Designing a minibinder against a Trm112 family protein

An isoleucine sits on a short helix near the start of our target, a greasy side chain with leucines nearby and charged residues around the edges of the site. The target is a Trm112 family protein from a Candidatus Helarchaeota archaeon, and the binder has 88 residues. Every structure and every effect of a substitution here is computed, not measured.

Here is the target: MKPLLLDILACPICKYYPLKLYILKWETPESKFSKILEAFHNSDLNYLKKATKIRRGKDRIDDGVVIDKNETVLIRDEMVRKKSNIITYFEEVEPKLENFTVIEDFTDETYSSCLNLIKTDIVKHILTTKTNIKDKKITGITMATQNQILNDIISDIYLLNWFFQFSEIEEGVIFCEKCKRWYPIIETIPQMLPDDLREDNEIDFLKRWESKLPTTIIGEGKPYNLEIK

And here is the starting binder: MGILRIEGYSVEPLSEDGREVVYTFEYIFDGNEGLIVAYYEDDELVDWEVYRYDEDRDEYVLLPRDSPEAQEIIDQLLRTYSYLRGLR

Predicted complex (target, then binder):
């Protein structure tokens, strides 16, 4: 499962959203996490752009992050898919950034440091930048200032897009805080099934991850948990 | 039998109130990539088209609606991704 799907998923029983996501195992290899973080820290925009390219056919490769510079700076990416000026882009991206507050990564630090960097540094940097321009119209911002703003955040945009769309979760849990139902991610697929299609052998999944998952799932989760009386 | 994996999506409103939307899902199924064009009304799937990428022709080919492959892909979309919120 790619984290981007959290943006469109709701509880199949009570329709509640946003759902919580607990990451237990990545399919994306450690070497890709190490390379993307190194490129981010070194401002290697060529690698960051390459890492976010989308294959659209045999010989067609499109950029996942598109920047146009004519009369204004225009941004289109996988979080904000309408080509937008920087003011509109920050307005549209802010609700997407809230998705990171409901994601926990319980894997080794080699992987989990990426989401920690996003949550502690990158989200704050983007929101601070938005605050600095929130009361301005695009016509009141020079092209030179727009370019400076873009250059300050472009590596952030690339890493956010990479995590959101180019990282693949192998195992995890999607959790509804309203009805307390948990849904496993197994072999990259979210198993968001109603209760009558859930199988009792899913207890083995909970036992395998018991040491990592919170008691709200292990002890009190529905339809099954490990605290059976 | 293959397992449906959704790789990405795009969404477009068809009505001004956002109750009618079109999703385009990028998928992998049985090692093949493709597109699902899914029409939703009030968060319910009301119509769909399934395309498979044909590597030899380098194009997306519409699968017949009643083909076993298209039906299985849609059945898995509805079971595994049973609820999608509207345009956001």
């Amino acid at each position: 499962m790619k984290p981007l799907l959290l943006d469109i998923l709701a509880c199949p029983i009570c329709k509640y959203y946003p759902l919580k996501l607990y990451i237990l195992k990545w399919e994306t290899p450690e070497s890709k996490f190490s390379k993307i973080l190194e490129a981010f820290h070194n401002s290697d925009l060529n690698y960051l752009k390459k890492a976010t390219k989308i294959r659209r056919g045999k010989d067609r490769i499109d950029d996942g992050v598109v920047i146009d510079k004519n009369e204004t700076v225009l941004i289109r990416d996988e979080m904000v898919r309408k080509k937008s000026n920087i003011i509109t882009y920050f307005e549209e991206v802010e609700p997407k950034l809230e998705n990171f507050t409901v994601i926990e990564d319980f894997t080794d630090e080699t992987y989990s440091s990426c989401l920690n960097l996003i949550k502690t540094d990158i989200v704050k940097h983007i929101l601070t930048t938005k605050t600095n321009i929130k009361d301005k119209k695009i016509t009141g911002i020079t092209m030179a200032t727009q370019n400076q703003i873009l250059n300050d955040i472009i590596s952030d945009i690339y890493l956010l897009n990479w995590f959101f769309q180019f990282s693949e979760i192998e195992e995890g849990v999607i959790f509804c805080e309203k009805c307390k139902r948990w849904y496993p991610i197994i072999e990259t697929i979210p198993q968001m099934l109603p209760d009558d299609l859930r199988e009792d052998n899913e207890i083995d999944f909970l036992k395998r991850w018991e040491s990592k998952l919170p008691t709200t799932i292990i002890g009190e989760g529905k339809p099954y948990n490990l605290e059976i009386k | 039998m293959g397992i449906l994996r959704i790789e990405g999506y795009s969404v477009e409103p068809l009505s001004e109130d956002g109750r009618e939307v079109v999703y385009t899902f990028e998928y992998i199924f049985d090692g093949n990539e493709g597109l699902i064009v899914a029409y939703y009304e009030d968060d319910e799937l009301v119509d769909w088209e399934v395309y498979r990428y044909d590597e030899d022709r380098d194009e997306y080919v519409l699968l017949p609606r009643d083909s076993p492959e298209a039906q299985e892909i849609i059945d898995q979309l509805l079971r595994t991704y049973s609820y999608l919120r509207g345009l956001r």

Each step modifies the best design so far, which I'll call the incumbent.

We begin with I3->R, which is predicted to help binding greatly. The isoleucine, in the binder's opening loop, rests against the target's I189. Arginine gives that up and forms a salt bridge with the target's E187, so a charge pair seems worth more here than the hydrophobic contact. This variant becomes the incumbent.

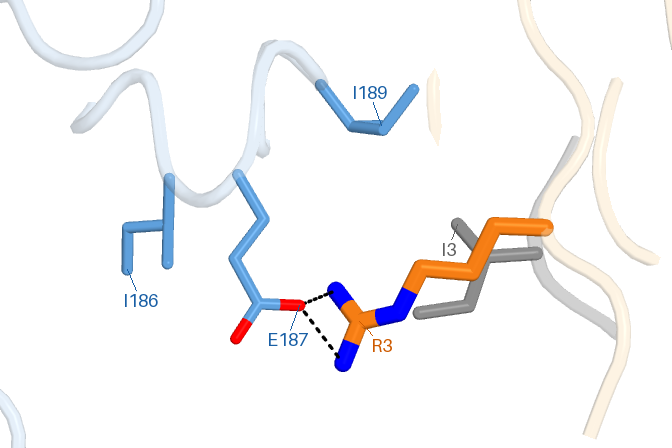
I3->R beside the target's I186, E187 and I189, with the old side chain in gray, the new one in orange and target residues in blue. Each close-up shows one of several predicted models, with close polar atoms joined by dashes; some don't hold up in repeat predictions, and the text doesn't count them.

Bearing the R5->W substitution, the binder is expected to bind far less strongly. R5, on the first strand, pairs with the target's E27 and E168. Tryptophan instead lies against the target's I189, Q191 and L193, with the binder docked differently. I infer that those salt bridges help set the orientation, and we keep R5.

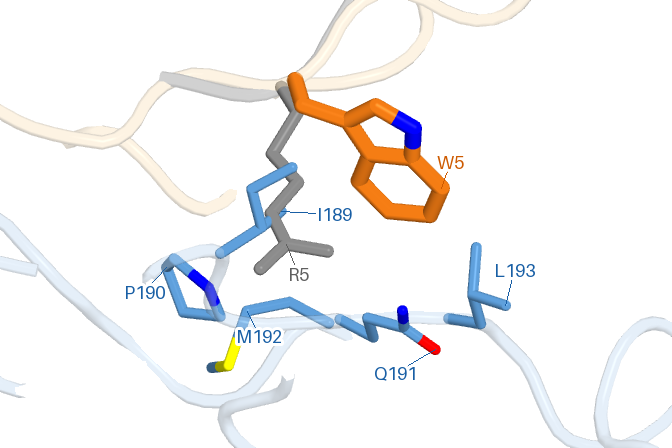
R5->W with target residues I189 through L193, the old binder superimposed on the new pose.

In models of the complex, the variant with E7->K and Y81->W binds far less favorably than the incumbent. On the first strand, E7's salt bridge to the target's K2 gives way to a backbone hydrogen bond. In the binder's helix, Y81 nestles against the target's L5, L9 and P190, whereas tryptophan finds no lasting partner. The pose changes too. We can't divide the blame, and neither substitution stays.

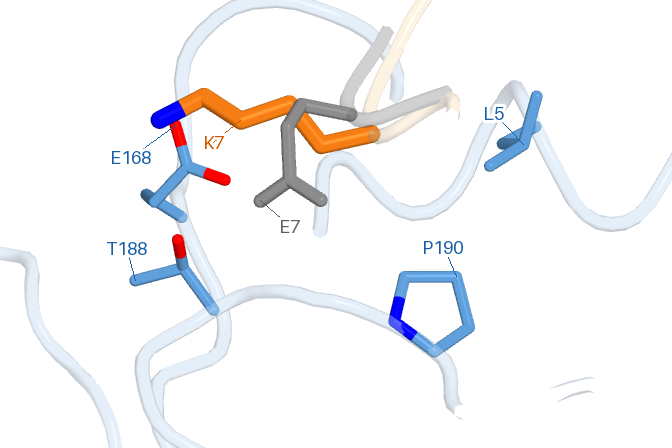
E7->K with the target's L5, E168, T188 and P190, the old binder superimposed on the new pose.

Here's my read on Y9->R: probably a large loss in predicted affinity. This first-strand tyrosine covers the target's L4, D7 and I8 and hydrogen-bonds to its D7 and K96. With arginine, the binder can't be placed reliably. A ring with a polar tip presumably suits this partly greasy patch better than a flexible cation, so Y9 remains.

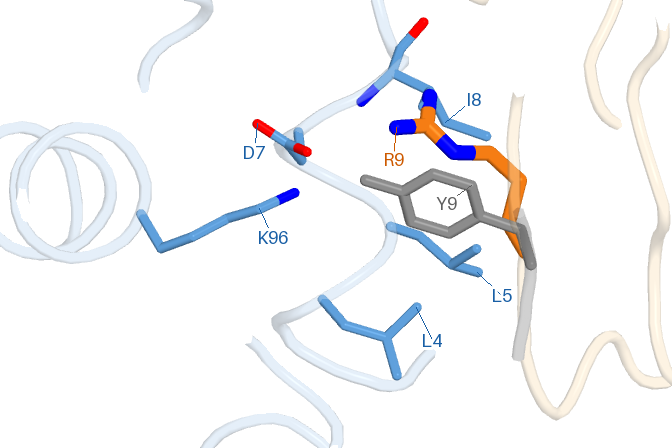
Y9->R overlaid on the earlier pose, near the target's L4, L5, D7, I8 and K96.

If E33->H and R79->M are applied together, modelled binding stays about flat. On the third strand, histidine loses E33's hydrogen bond to the backbone of the target's G57. In the helix, where R79 only grazes the target, methionine leans on the target's L193 and makes a backbone hydrogen bond with its M192. Gains and losses may cancel, and the incumbent stands.

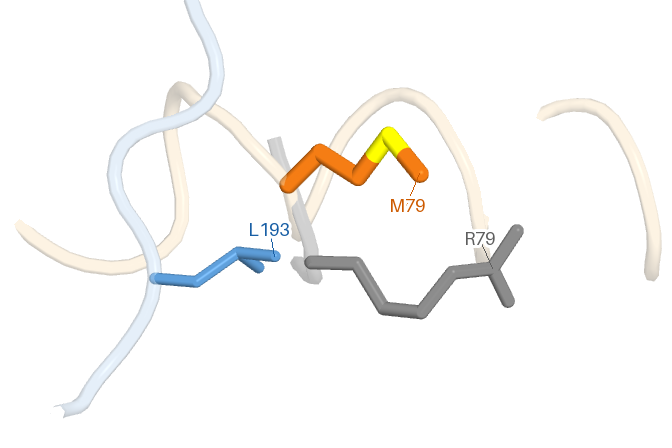
R79->M next to the target's L193.

The next step is Y83->N, a probable impairment by the prediction. The tyrosine, in the loop after the binder's helix, lies across the target's A10, P12 and K15. Asparagine still touches P12 and hydrogen-bonds with the other two, yet these polar contacts apparently don't replace the ring's broad surface. We keep Y83.

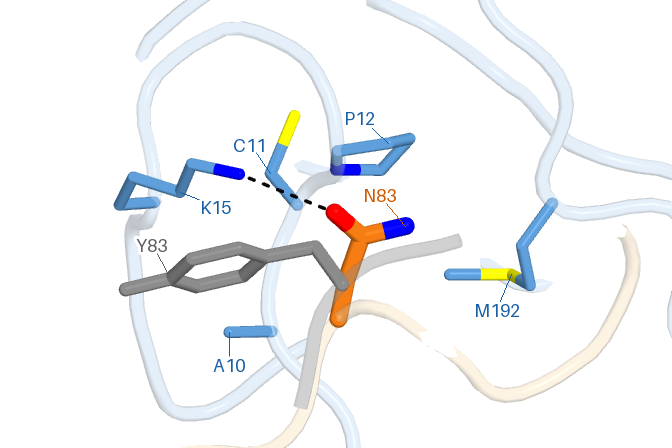
Y83->N among the target's A10, C11, P12, K15 and M192.

The combination of E7->W and E26->N is predicted to hurt binding badly. In the incumbent, E7 pairs with the target's K2, and E26, on the second strand, with its R56 and R81. With both acids gone, no dependable pose emerges. Lost charge pairing is a plausible cause, though this step isolates neither substitution. Both are dropped.

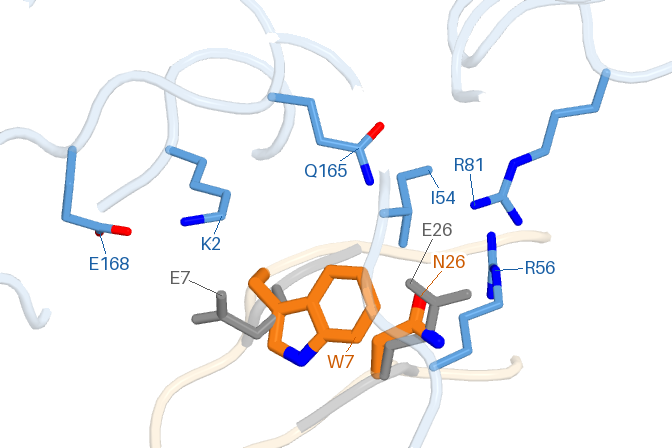
E7->W and E26->N overlaid on the earlier pose, near the target's K2, R56, R81 and E168.

With Y23->L, the binder is expected to hold the target much less strongly. Y23 reaches from the second strand to the target's I8, the isoleucine we opened on. Leucine makes no stable contact, and the binder's T80, Y81 and Y83 each lose some packing as well. Leucine is hydrophobic, but perhaps too short here. Y23 stays.

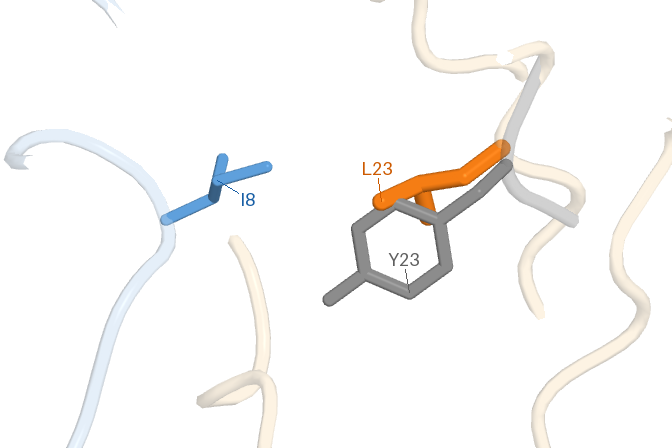
Y23->L and the target's I8.

In the computed complex, the variant carrying Y9->L and Y53->L binds much less favorably than the incumbent. The binder's new L9 touches the target's L4 and L5, but loses tyrosine's contact with I8 and its hydrogen bonds to D7 and K96. On the fourth strand, L53 lets go of the target's G57 and K58. The pose shifts, either substitution could be responsible, and we take neither.

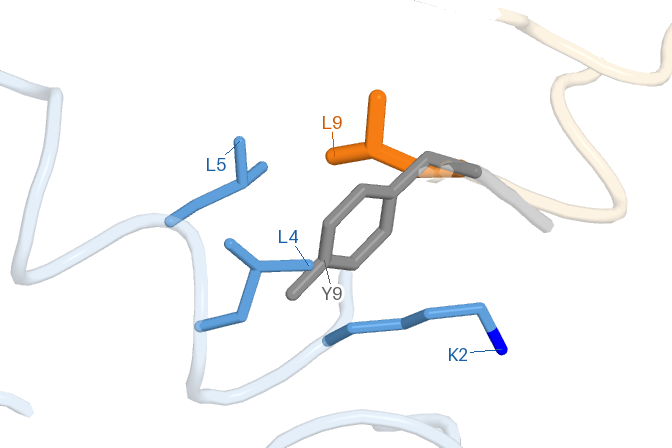
Y9->L with the target's K2, L4 and L5, the old binder superimposed on the new pose.

My read on E7->Y is that modelled affinity probably falls sharply. The salt bridge to the target's K2 is no longer possible, and the binder finds no convincing placement. E7 lies near the target's E168, so you might expect removing its charge to relieve repulsion. Yet every variant replacing it fares poorly, this one with no other substitution, which suggests that the K2 pairing matters more. We retain E7.

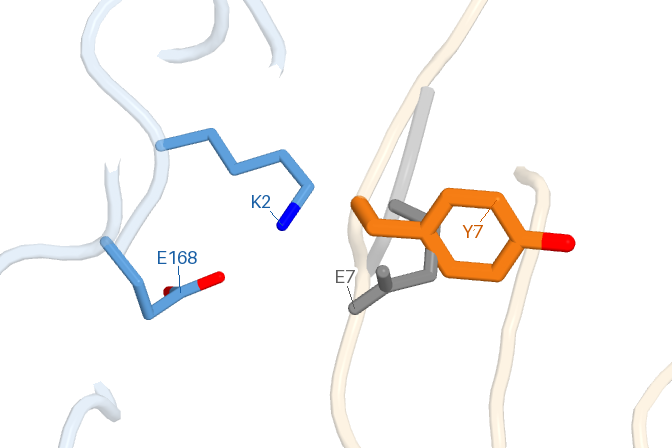
E7->Y overlaid on the earlier pose, near the target's K2 and E168.

If we apply Y60->L, predicted binding stays roughly level. This fifth-strand tyrosine only brushes the target's R56, and leucine makes no persistent contact, so there seems to be little to lose. The incumbent is unchanged.

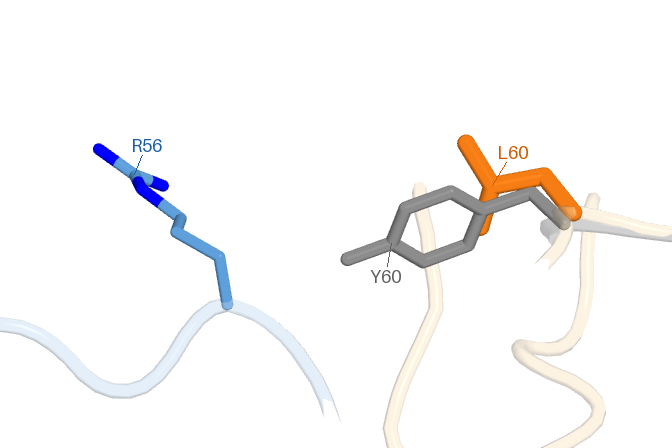
Y60->L and the target's R56.

Now S10->D with E26->D: a probable improvement in computed binding. On the first strand, S10 hardly reaches the target's R81, but aspartate forms a salt bridge with it. Meanwhile the binder's E26, shared between the target's R56 and R81, becomes a shorter acid paired with R56 alone. Giving each arginine its own partner may be the advantage, although I can't credit either substitution separately. Both join R3 in the new incumbent.

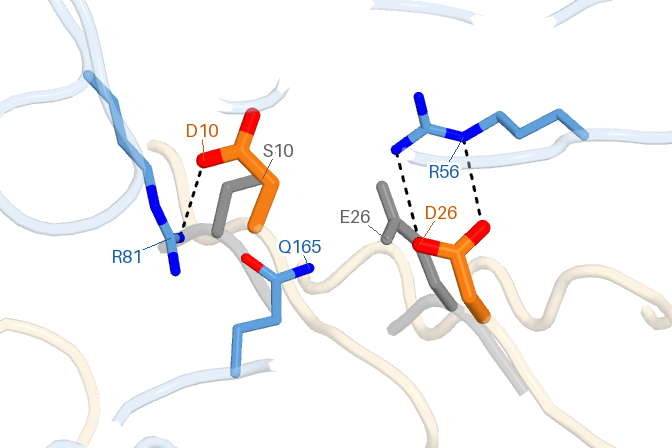
S10->D and E26->D with the target's R56, R81 and Q165.

The R85->F change is predicted to hurt binding severely. From the binder's closing loop, R85 hydrogen-bonds to the target's backbone at D7 and I8 and lies against its I8 and Y17. Phenylalanine merely skims I8, and the binder's Y23 and F25 lose their hold on that residue too. Arginine's long stem and polar head may fasten this whole region, so it stays.

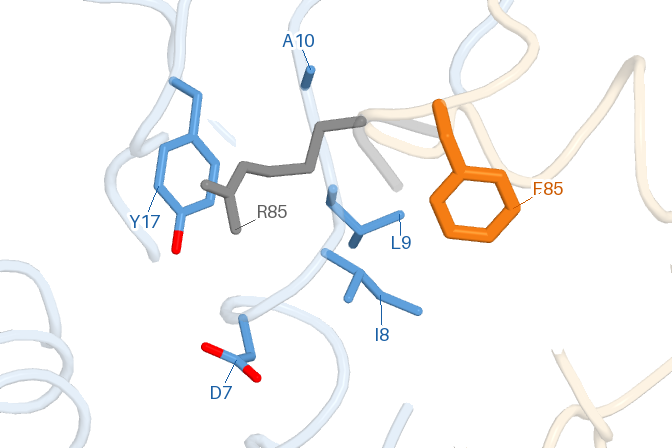
R85->F with the target's D7, I8, L9, A10 and Y17.

Carrying Y23->M and R85->Q, the binder is expected to bind far more weakly. Methionine preserves the second strand's contact with the target's I8, but glutamine maintains none of arginine's contacts, and the binder's Y83 slides off the target's A10 and P12. Given the previous step, I suspect position 85, though methionine isn't cleared. Neither is carried forward.

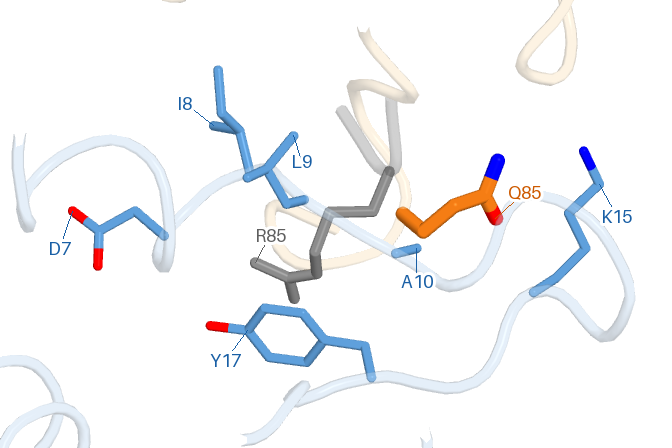
R85->Q with target residues D7 through A10, K15 and Y17.

In the modelled complex, the T80->G variant binds more favorably than the incumbent, and replaces it. Threonine, in the binder's helix, sits against the target's I189 and P190, with a backbone hydrogen bond to its M192. Glycine bonds to the backbone of P190 instead. Elsewhere, the binder's L4 meets the target's I189, and R3 switches its salt bridge from the target's E187 to E27. The binder's Y9 gains the target's L5 but loses its hydrogen bond to D7. Removing the side chain may let the surfaces resettle, though the contacts alone don't explain the gain.

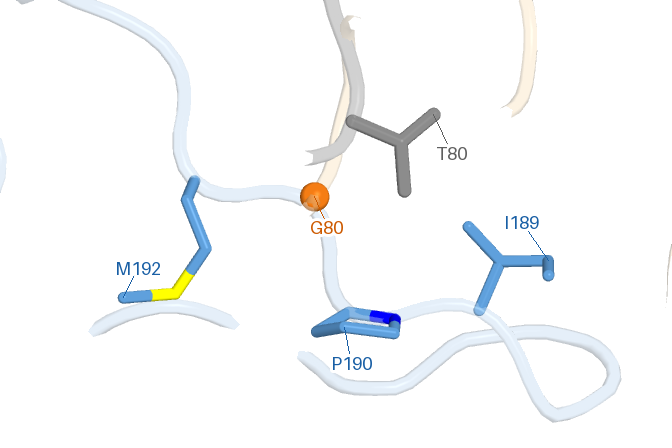
T80->G with the target's I189, P190 and M192.

The best design overall therefore carries I3->R, S10->D, E26->D and T80->G. It is predicted to bind far better than the start, with a confidently modelled interface.

Here is its sequence: MGRLRIEGYDVEPLSEDGREVVYTFDYIFDGNEGLIVAYYEDDELVDWEVYRYDEDRDEYVLLPRDSPEAQEIIDQLLRGYSYLRGLR

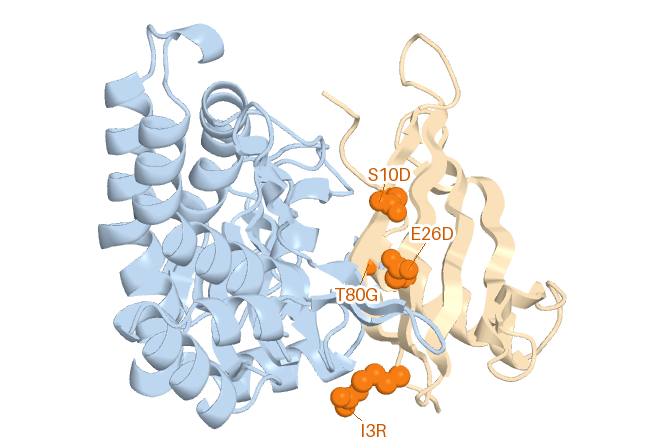
The whole final complex, with the target in pale blue, the binder in pale orange and side chains that differ from the start as orange spheres.

So what does this target want? The predictions favor a hydrophobic center around its L5 and I8, covered by the binder's aromatic Y9, Y23, F25 and Y81, although only Y9 and Y23 are tested individually. Alongside, they favor a tyrosine at binder position 83, lying over the target's A10, P12 and K15, and an arginine at 85 that both packs and hydrogen-bonds. At position 80, glycine is preferred to threonine.

Around that center, the predictions favor matched charges: arginines at binder positions 3 and 5 for the target's glutamates, glutamate at 7 for its K2, and aspartates at 10 and 26, taken together, for its R81 and R56. They argue against trading the binder's contacting tyrosines for smaller side chains, and against putting aromatic rings in place of its charged residues at 5, 7 and 85.